# Designing a nanobody against phosphoglycerate mutase-like protein 1

The target is phosphoglycerate mutase-like protein 1 from flowering plants (Mesangiospermae), and the sequence used may be just one domain of it.

Target sequence: MDGTSGSSLYPLHRCKTIHLVRHAQGIHNVEGEKNYKVYMSPEYFDAHLTPLGWEQVDNLRKHVRTSGLLKKIDLVISSPLLRTLQTAVGVFGGDGYSDNKMDALPLMVANAGNSGRSAISSLNSPPIMAVELCREHLGVHPCDKRRSISDYQFLFPAVDFSAIESDEDVLWKADVRETKEELVARGLNFFNWLALK

Starting nanobody: QVQLQESGGGLVQAGGSLRLSCAASGNTSGISLMGWYRQAPGKEREFVAGIKDDSTVYADSVKGRFTISRDNAKNTVYLQMNSLKPEDTAVYYCAAGKLKSFFSYWGQGTQVTVSS

Co-folded model of the target and the binder:
């Protein structure tokens, strides 16, 4: 819905604008594109971003800031995976602390997930929330299984995990892949949840 | 309110050991996450180790050398630091929080200095 509706079904103040961002390159993407069986490998459990992935993040971060888009974002929603959290905080996070008296929590601590990256401040950042409903295709692939929320909280102290009910990943199953029908239903539930925000 | 008090810091030679303690006092009900962070001069705060009930997590730079443990009866968390290196020199901060909430409580920090 754009902001110039002539009908009156959805006044501008009742419409929401959604910007979709896919996570940057993860280590599973590099090897999985060469050999699909890599997605089954336990060593790519909850894969982190590659150096190229962080370059993609840095480029989008620059664009979001120079275009003025960042100031228009009221909320950032991320799925609760290492690579998506790294992407969300890297693109939308703040520029660091104003001085050493600032006790603002970091959105990401230094070197989180073996990133080699500096800490990312919550200062002047839109709120960032993790939500189960927007996760990628669930089941079977280790890279789609998440860590415990407590593990993420240690690394992403200023990300809001309050919408996630279970500490452990209870949605991912080792022997059952989510069907297309189940994926569509979860996607609709996500949009319904988002509309209530 | 919860107050966190770190102790056990000091000067130690490379290869040596130190044990840090962090005692929590006040209204500690609901505190389930406790951890250690550190900040070296001119650097930003980084994660060292964390504990939740029956599980632990470590930064790769300290894995195998540092051990976090918890005494729930005393509301105290410990960081055993072995095989210390000069790059471990930093102020070490204790932090605590509730699961799925922001970390609300931080200690004042204790200095650890590792000489070559």
């Amino acid at each position: 819905m754009d902001g110039t509706s002539g009908s009156s079904l959805y006044p501008l103040h009742r419409c929401k604008t959604i910007h979709l961002v896919r996570h940057a390159q993860g280590i599973h993407n590099v090897e999985g594109e060469k050999n699909y069986k890599v997605y089954m490998s336990p060593e790519y459990f909850d894969a982190h971003l590659t150096p190229l992935g962080w370059e993609q993040v840095d480029n989008l971060r620059k664009h979001v800031r120079t275009s003025g888009l960042l100031k228009k974002i009221d909320l950032v929603i991320s799925s609760p995976l290492l690579r998506t959290l790294q992407t969300a905080v890297g693109v939308f996070g703040g520029d660091g602390y104003s001085d050493n008296k600032m006790d603002a929590l970091p959105l990401m601590v230094a070197n989180a997930g073996n990133s080699g990256r500096s800490a990312i401040s919550s200062l002047n950042s839109p709120p960032i929330m993790a939500v189960e409903l927007c996760r990628e295709h669930l089941g079977v692939h280790p890279c789609d299984k998440r860590r415990s929320i407590s593990d993420y909280q240690f690394l992403f102290p200023a990300v809001d995990f309050s919408a996630i009910e279970s500490d452990e990943d209870v949605l991912w199953k080792a022997d059952v892949r989510e069907t297309k029908e189940e994926l569509v239903a979860r996607g609709l539930n996500f949009f319904n949840w988002l509309a209530l925000k | 309110q919860v107050q966190l008090q770190e102790s056990g810091g000091g000067l130690v030679q490379a290869g040596g050991s130190l044990r840090l303690s962090c005692a929590a006092s006040g209204n500690t009900s609901g505190i389930s996450l406790m951890g250690w962070y550190r900040q070296a001069p001119g650097k930003e705060r980084e994660f060292v180790a964390g504990i939740k009930d029956d599980s632990t997590v470590y930064a790769d730079s300290v894995k195998g050398r540092f051990t976090i443990s918890r005494d729930n009866a005393k509301n105290t968390v410990y960081l055993q630091m072995n095989s210390l290196k000069p790059e471990d020199t930093a102020v070490y901060y204790c932090a605590a929080g509730k699961l799925k909430s922001f970390f609300s409580y931080w200690g004042q920090g204790t200095q650890v200095t590792v000489s070559s």

Residues are numbered sequentially along each chain, without an antibody numbering scheme. The site comprises the target's helix from Ile149 to Leu155, the following loop out to Asp167, and loop residues between Gly96 and Ala119. The nanobody meets it with framework residues and its three variable loops, CDR1, CDR2 and CDR3.

All structures here are computer models, and every effect on binding is a prediction drawn from them, not a measurement. Each step makes one or more swaps in the incumbent, the best design so far, and is compared with it.

1. What does Val57Phe + Ser101Pro, in CDR2 and CDR3, do to the starting design? Predicted binding is weaker. The binder's Val57 rests against the target's Phe154, and the backbone of binder Ser101 hydrogen-bonds to target Gln153, but the variant cannot be placed reliably. A phenyl ring may crowd the helix, while proline removes a backbone NH and restricts the loop. Either could be responsible.

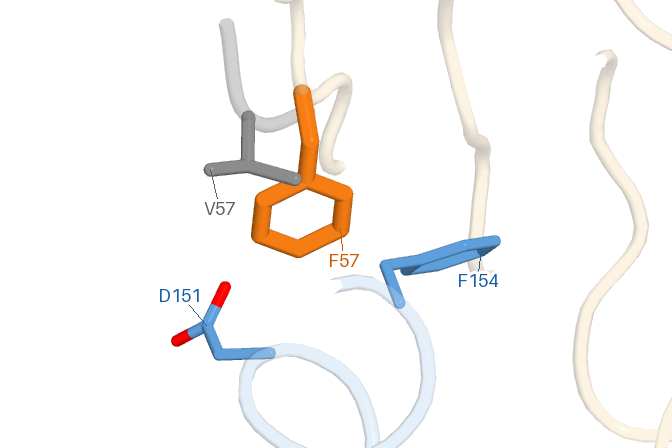
Val57Phe near target Asp151 and Phe154, with the old side chain gray, the new one orange and target residues blue. Only one of the repeated predictions is pictured each time, with dashes for its possible hydrogen bonds; the text counts only contacts that most of the models share.

2. How does Gly50Arg, in CDR2, fare? It underperforms in silico by a wide margin. The binder's Gly50 only grazes target Phe154, and with arginine no dependable binding mode emerges. The space left by glycine may be room that the target's ring needs, and a poor place to bury a charge.

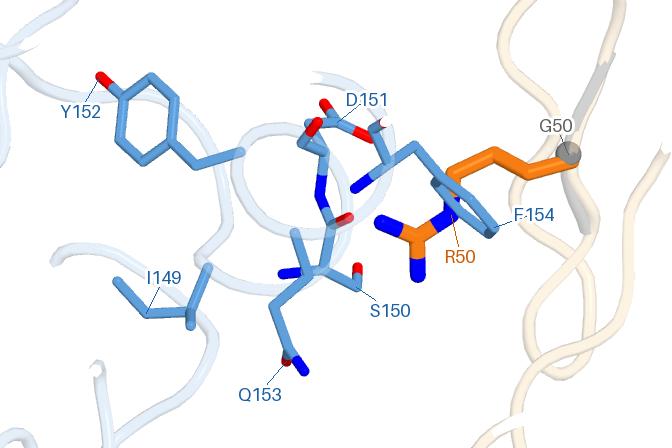
Gly50Arg laid onto the earlier design's pose, beside target residues Ile149 to Phe154.

3. What follows from Phe103Tyr in CDR3? The modelled interface deteriorates sharply. The binder's Phe103 lies against target Phe154, whereas the tyrosine variant has no trustworthy placement. The only addition is a hydroxyl, which may not fit or may lack a hydrogen-bond partner in these nonpolar surroundings.

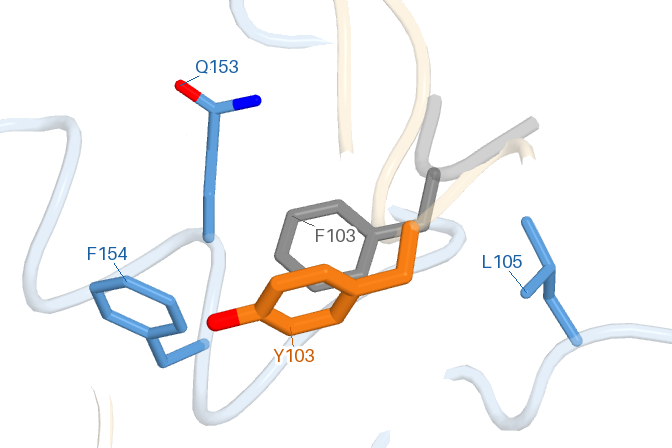
Phe103Tyr laid onto the earlier design's pose, near target Leu105, Gln153 and Phe154.

4. What about Leu33Asn + Gly50Tyr, in CDR1 and CDR2? Predicted binding is much weaker, and the arrangement of the complex becomes uncertain. The binder's Leu33 covers Ser150, Gln153 and Phe154 on the target helix. Asparagine would make that cover polar, while tyrosine adds bulk at position 50 beside the same Phe154. The two effects cannot be separated here.

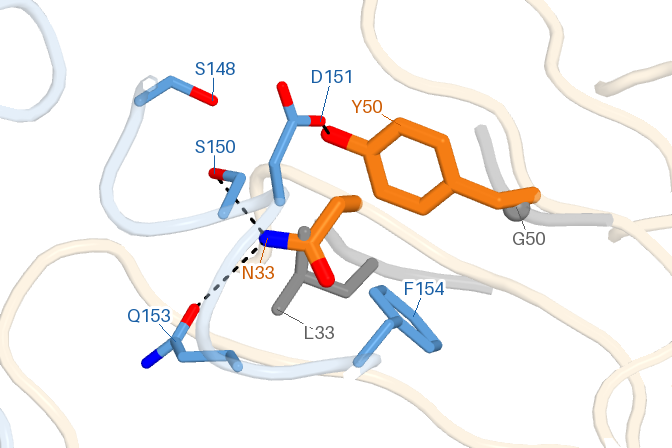
Leu33Asn + Gly50Tyr with target Ser148, Ser150, Asp151, Gln153 and Phe154.

5. How does Gly50Leu compare with the incumbent? It falls far short in silico. The light touch of glycine on target Phe154 again gives way to an unreliable model. Charged, aromatic and aliphatic replacements have now all accompanied large losses, which suggests that the trouble at binder position 50 is size.

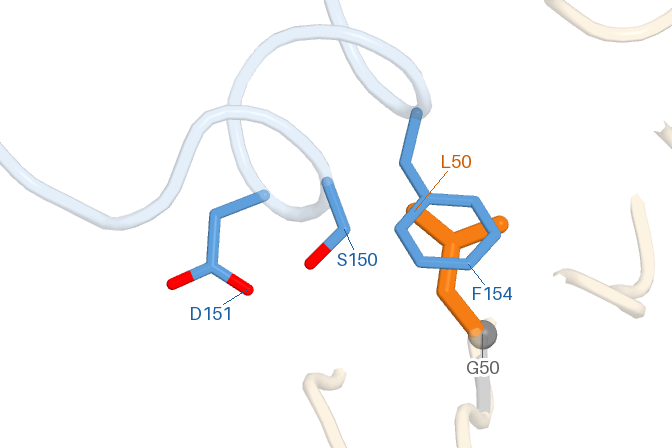
Gly50Leu laid onto the earlier design's pose, near target Ser150, Asp151 and Phe154.

6. What is the effect of Met34Ile in CDR1? The modelled interface improves greatly, and this variant becomes the incumbent. Both methionine and isoleucine make only marginal contact with target Phe154, though the binder's Lys100 now also leans on target Phe161. These contacts hardly explain so large a gain. Position 34 usually points into a nanobody's core, so the stiffer, branched isoleucine may steady the loops from within.

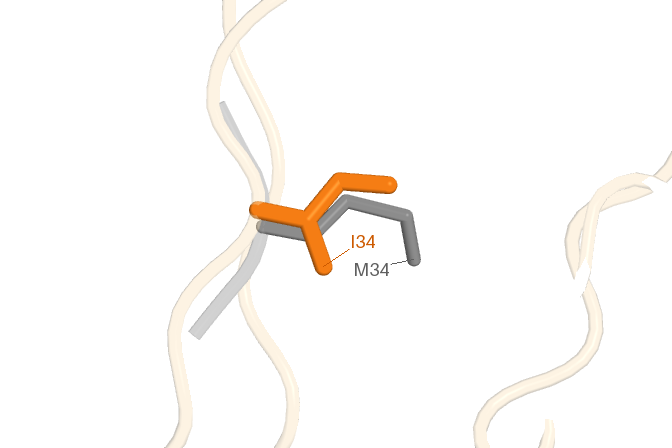
Met34Ile, with no target residue close enough to be drawn.

7. With Ile34 in place, what does Ser104Met in CDR3 do? It outperforms the incumbent in silico and replaces it. Serine has no consistent target contact, while the longer, nonpolar methionine just reaches target Leu105. The binder's Val57 gains contact with target Asp151, and its Lys100 with target Ser162. Meanwhile binder Tyr37 loses target Val109, and binder Phe103 loses target Phe154 and Pro157. CDR3 appears to settle differently, but this mixed exchange does not clearly account for the gain.

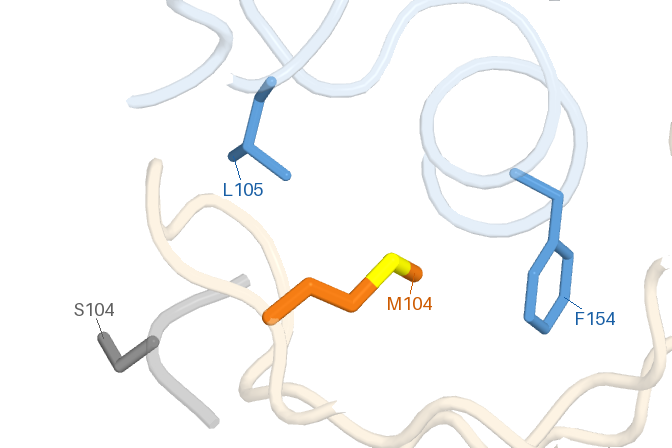
Ser104Met near target Leu105 and Phe154.

8. What comes of Val57Ser + Leu99Val, in CDR2 and CDR3? Predicted binding is far weaker. The binder's Ser57 keeps valine's contacts with target Asp151 and Phe154 and adds a hydrogen bond to Asp151. However, the shorter Val99 gives up leucine's hold on target Ile149, Ser150 and Asp167. The nanobody shifts, its Leu33 leaves target Ser150, and its Lys52 loses a salt bridge to target Asp167. New backbone hydrogen bonds from CDR3 to target Asp103 and Leu105 do not compensate. Shortening residue 99 is a plausible cause, though neither swap is tested alone.

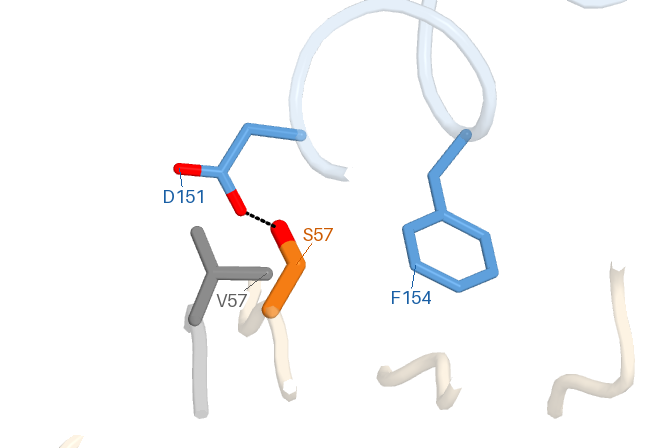
Val57Ser beside target Asp151 and Phe154.

9. How does the CDR3 pair Lys100Ile + Phe102Tyr perform? The modelled interface deteriorates badly, leaving no credible placement. In the incumbent, Lys100 hydrogen-bonds through its backbone to target Gln153, lies along target Phe161 and Ser162, and bonds to the backbone of target Ile164 and Glu165. The binder's Phe102 covers target Ala158, Val159 and Asp160. Isoleucine lacks lysine's reach and amino group, and tyrosine adds polarity, so either swap might disturb the fit to this loop.

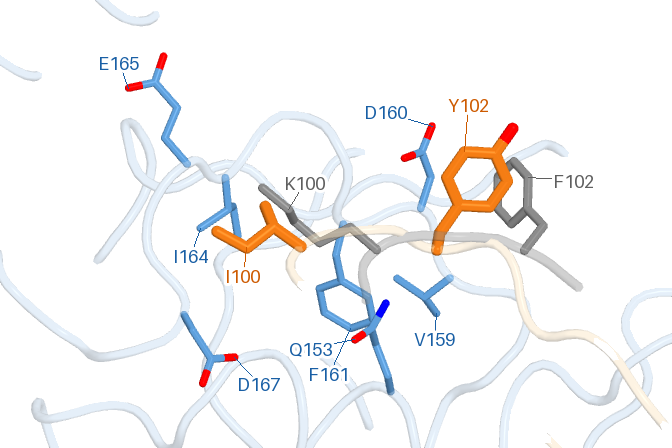
Lys100Ile + Phe102Tyr with target Gln153, Val159, Asp160, Phe161, Ile164, Glu165 and Asp167.

10. Does Lys98Arg in CDR3 make a difference? Predicted binding is essentially unchanged, so the incumbent stays. Both residues hydrogen-bond to target Gln153 through their backbone. That bond does not involve the side chain, which probably explains why one long, positive residue can stand in for the other.

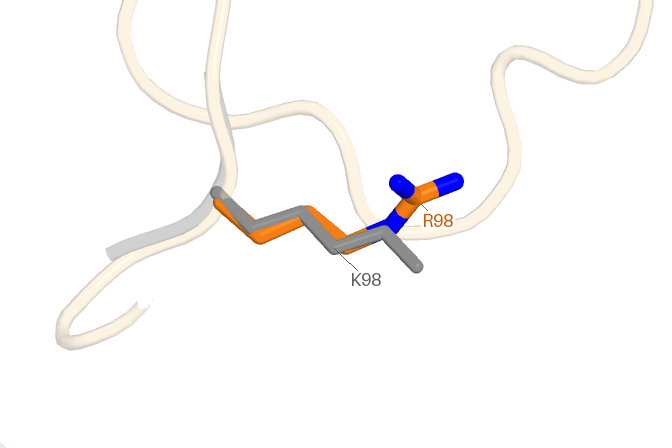
Lys98Arg, with no target residue near enough to be drawn.

11. What does Lys100Ile do on its own? It underperforms heavily in silico. Lysine's contacts with target Gln153 and the loop from Phe161 to Glu165 are again replaced by an uncertain model. This swap is enough to produce a loss like that of step 9, so the effect of Tyr102 remains unknown. Either the amino group is missed, or a side chain that branches next to the backbone fits this spot poorly.

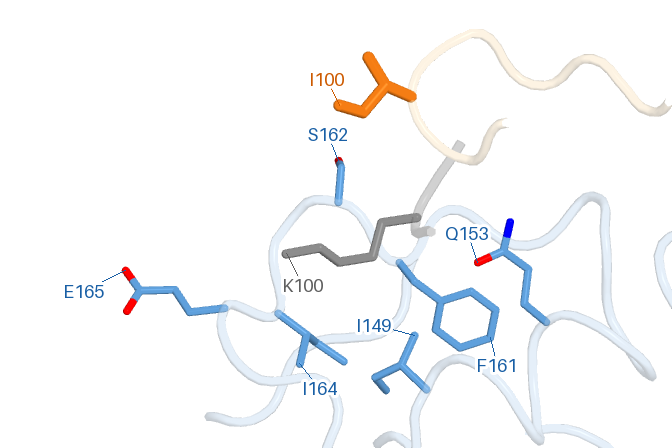
Lys100Ile laid onto the earlier design's pose, among target Ile149, Gln153, Phe161, Ser162, Ile164 and Glu165.

12. What happens with Lys100Gly + Phe103Leu, both in CDR3? Predicted binding is stronger, and both swaps are carried forward. The binder's Gly100 keeps the bond to target Gln153 and trades lysine's side-chain contacts for backbone-to-backbone hydrogen bonds with target Phe161 and Ser162. Where binder Phe103 only brushed target Leu105, Leu103 sits against target Pro157 and bonds to its backbone. The binder's Tyr37 also regains target Val109. Smaller residues seem to let the two main chains approach, although the credit cannot be divided between the swaps. Since lysine proves dispensable here, isoleucine's problem was more likely its shape.

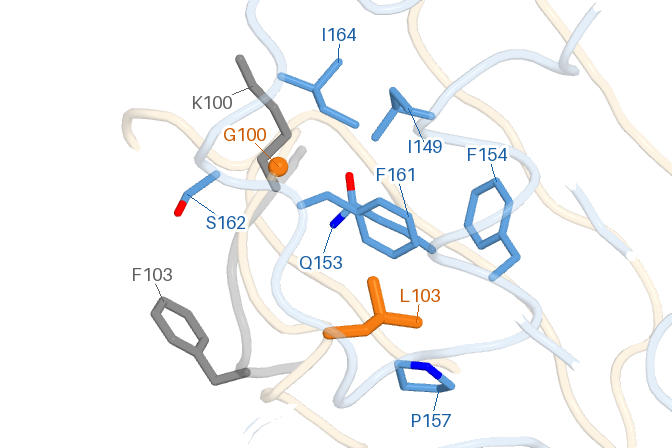
Lys100Gly + Phe103Leu with target Ile149, Gln153, Phe154, Pro157, Phe161, Ser162 and Ile164.

13. How does Gly97Met + Phe102Pro, again in CDR3, compare? The pair performs about the same in silico and is not kept. Binder Gly97 has no steady contact, whereas Met97 reaches target Gln153 and Phe154. Pro102 retains target Ala158 but gives up Val159 and Asp160. The binder's Met104 and Glu44 gain contacts, while its Tyr37 loses target Val109 and its Arg45 loses target Met102 and Ala110. The gains and losses appear to cancel.

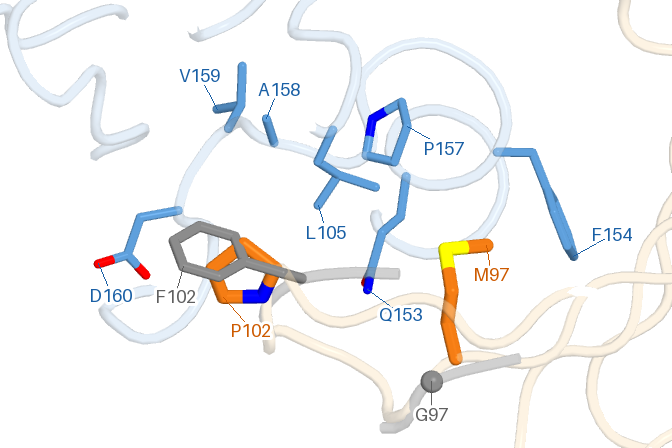
Gly97Met + Phe102Pro with target Leu105, Gln153, Phe154 and Pro157 to Asp160.

14. And Phe102Pro by itself? The modelled interface holds level, leaving the incumbent in place. Proline still touches target Ala158 and Asp160, losing only Val159. An aromatic ring therefore seems unnecessary at binder position 102, where a compact nonpolar residue covers much of the same loop.

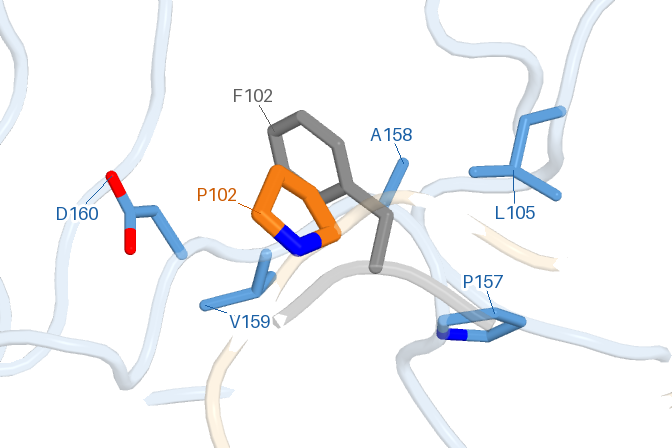
Phe102Pro near target Leu105 and Pro157 to Asp160.

15. What results from Gly97Met + Leu99Asn in CDR3? Predicted binding is much weaker, and the variant finds no convincing position on the target. Polar asparagine may be a poor substitute for the binder's Leu99 against target Ile149, Ser150 and Asp167. Methionine also adds bulk where Gly97 had no steady contact, so the loss cannot be assigned to position 99 alone.

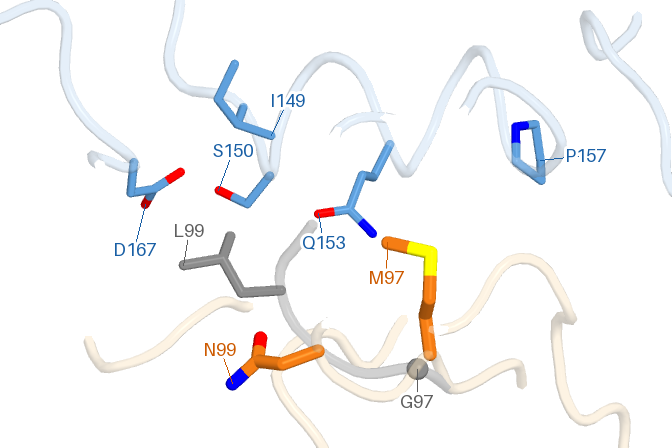
Gly97Met + Leu99Asn laid onto the earlier design's pose, with target Ile149, Ser150, Gln153, Pro157 and Asp167.

16. How does the neighbouring pair Ser101Gln + Phe102Pro fare? It roughly ties in silico and is not adopted. The binder's Gln101 preserves serine's backbone hydrogen bond to target Gln153, while Pro102 only skims target Leu105 and Pro157 to Val159. Because Phe102Pro alone is neutral too, glutamine appears tolerated, as expected for a position that binds through its main chain.

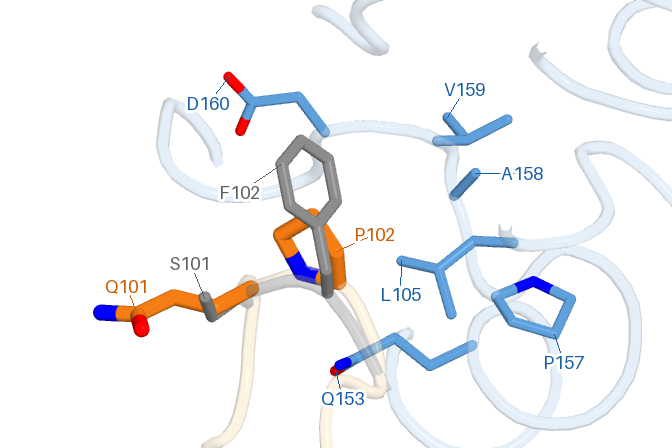
Ser101Gln + Phe102Pro with target Leu105, Gln153 and Pro157 to Asp160.

17. What does Gly97Met do alone? The modelled interface deteriorates markedly. Methionine now meets target Leu105 and Pro157, instead of Gln153 and Phe154 as in step 13, and the nanobody moves. Binder Leu33, Glu44 and Arg45 lose their packing against target Ser150, Ala119 and Met102, respectively. New contacts, including a hydrogen bond from binder Lys52 to target Gln153, do not make up for this. Methionine is tolerated only in the variant with Pro102, perhaps because proline makes room or reshapes CDR3. This swap could also account for the loss in step 15.

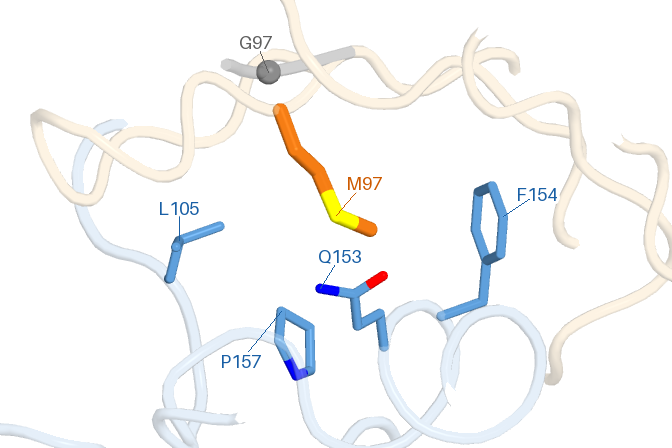
Gly97Met with the old binder laid onto the new pose, near target Leu105, Gln153, Phe154 and Pro157.

The best design overall comes from step 12 and carries Met34Ile + Lys100Gly + Phe103Leu + Ser104Met. Its predicted binding is far stronger than that of the start, and its interface is modelled with confidence.

Final nanobody: QVQLQESGGGLVQAGGSLRLSCAASGNTSGISLIGWYRQAPGKEREFVAGIKDDSTVYADSVKGRFTISRDNAKNTVYLQMNSLKPEDTAVYYCAAGKLGSFLMYWGQGTQVTVSS

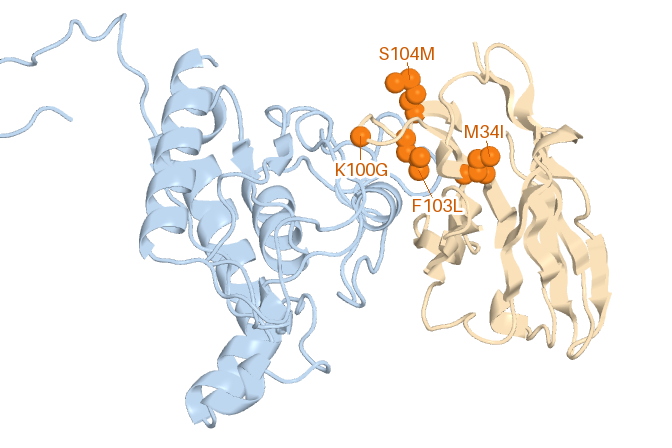
The final complex, with the target pale blue, the binder pale orange and side chains that differ from the start as orange spheres.

What does this target want from a binder? The predictions favor a nonpolar cradle for its Phe154, built from binder Leu33, Tyr37, Phe47 and Val57, with Gly50 leaving room. Binder Leu99 covers target Ile149 and Ser150, and positive Lys52 pairs with target Asp167. Framework residues 44 to 46, Asp60 and Trp106 hold the target loops between Met102 and Ala119. Away from the main contacts, isoleucine is preferred at binder position 34 and methionine at 104.

In CDR3, the models favor a main chain that can lie close to the target. Binder residues 98, 100 and 101 bond through their backbones to target Gln153, and Gly100 and Leu103, introduced together, pair with the backbone of the loop beyond it. There is latitude for lysine or arginine at 98, serine or glutamine at 101, and phenylalanine or proline at 102.

The predictions argue against large side chains at 50, isoleucine at 100, tyrosine at 103, and methionine at 97 while Phe102 remains. Polar replacements for Leu33, shorter or polar ones for Leu99, phenylalanine or serine at 57, and proline at 101 also call for caution, though each appears only alongside another swap.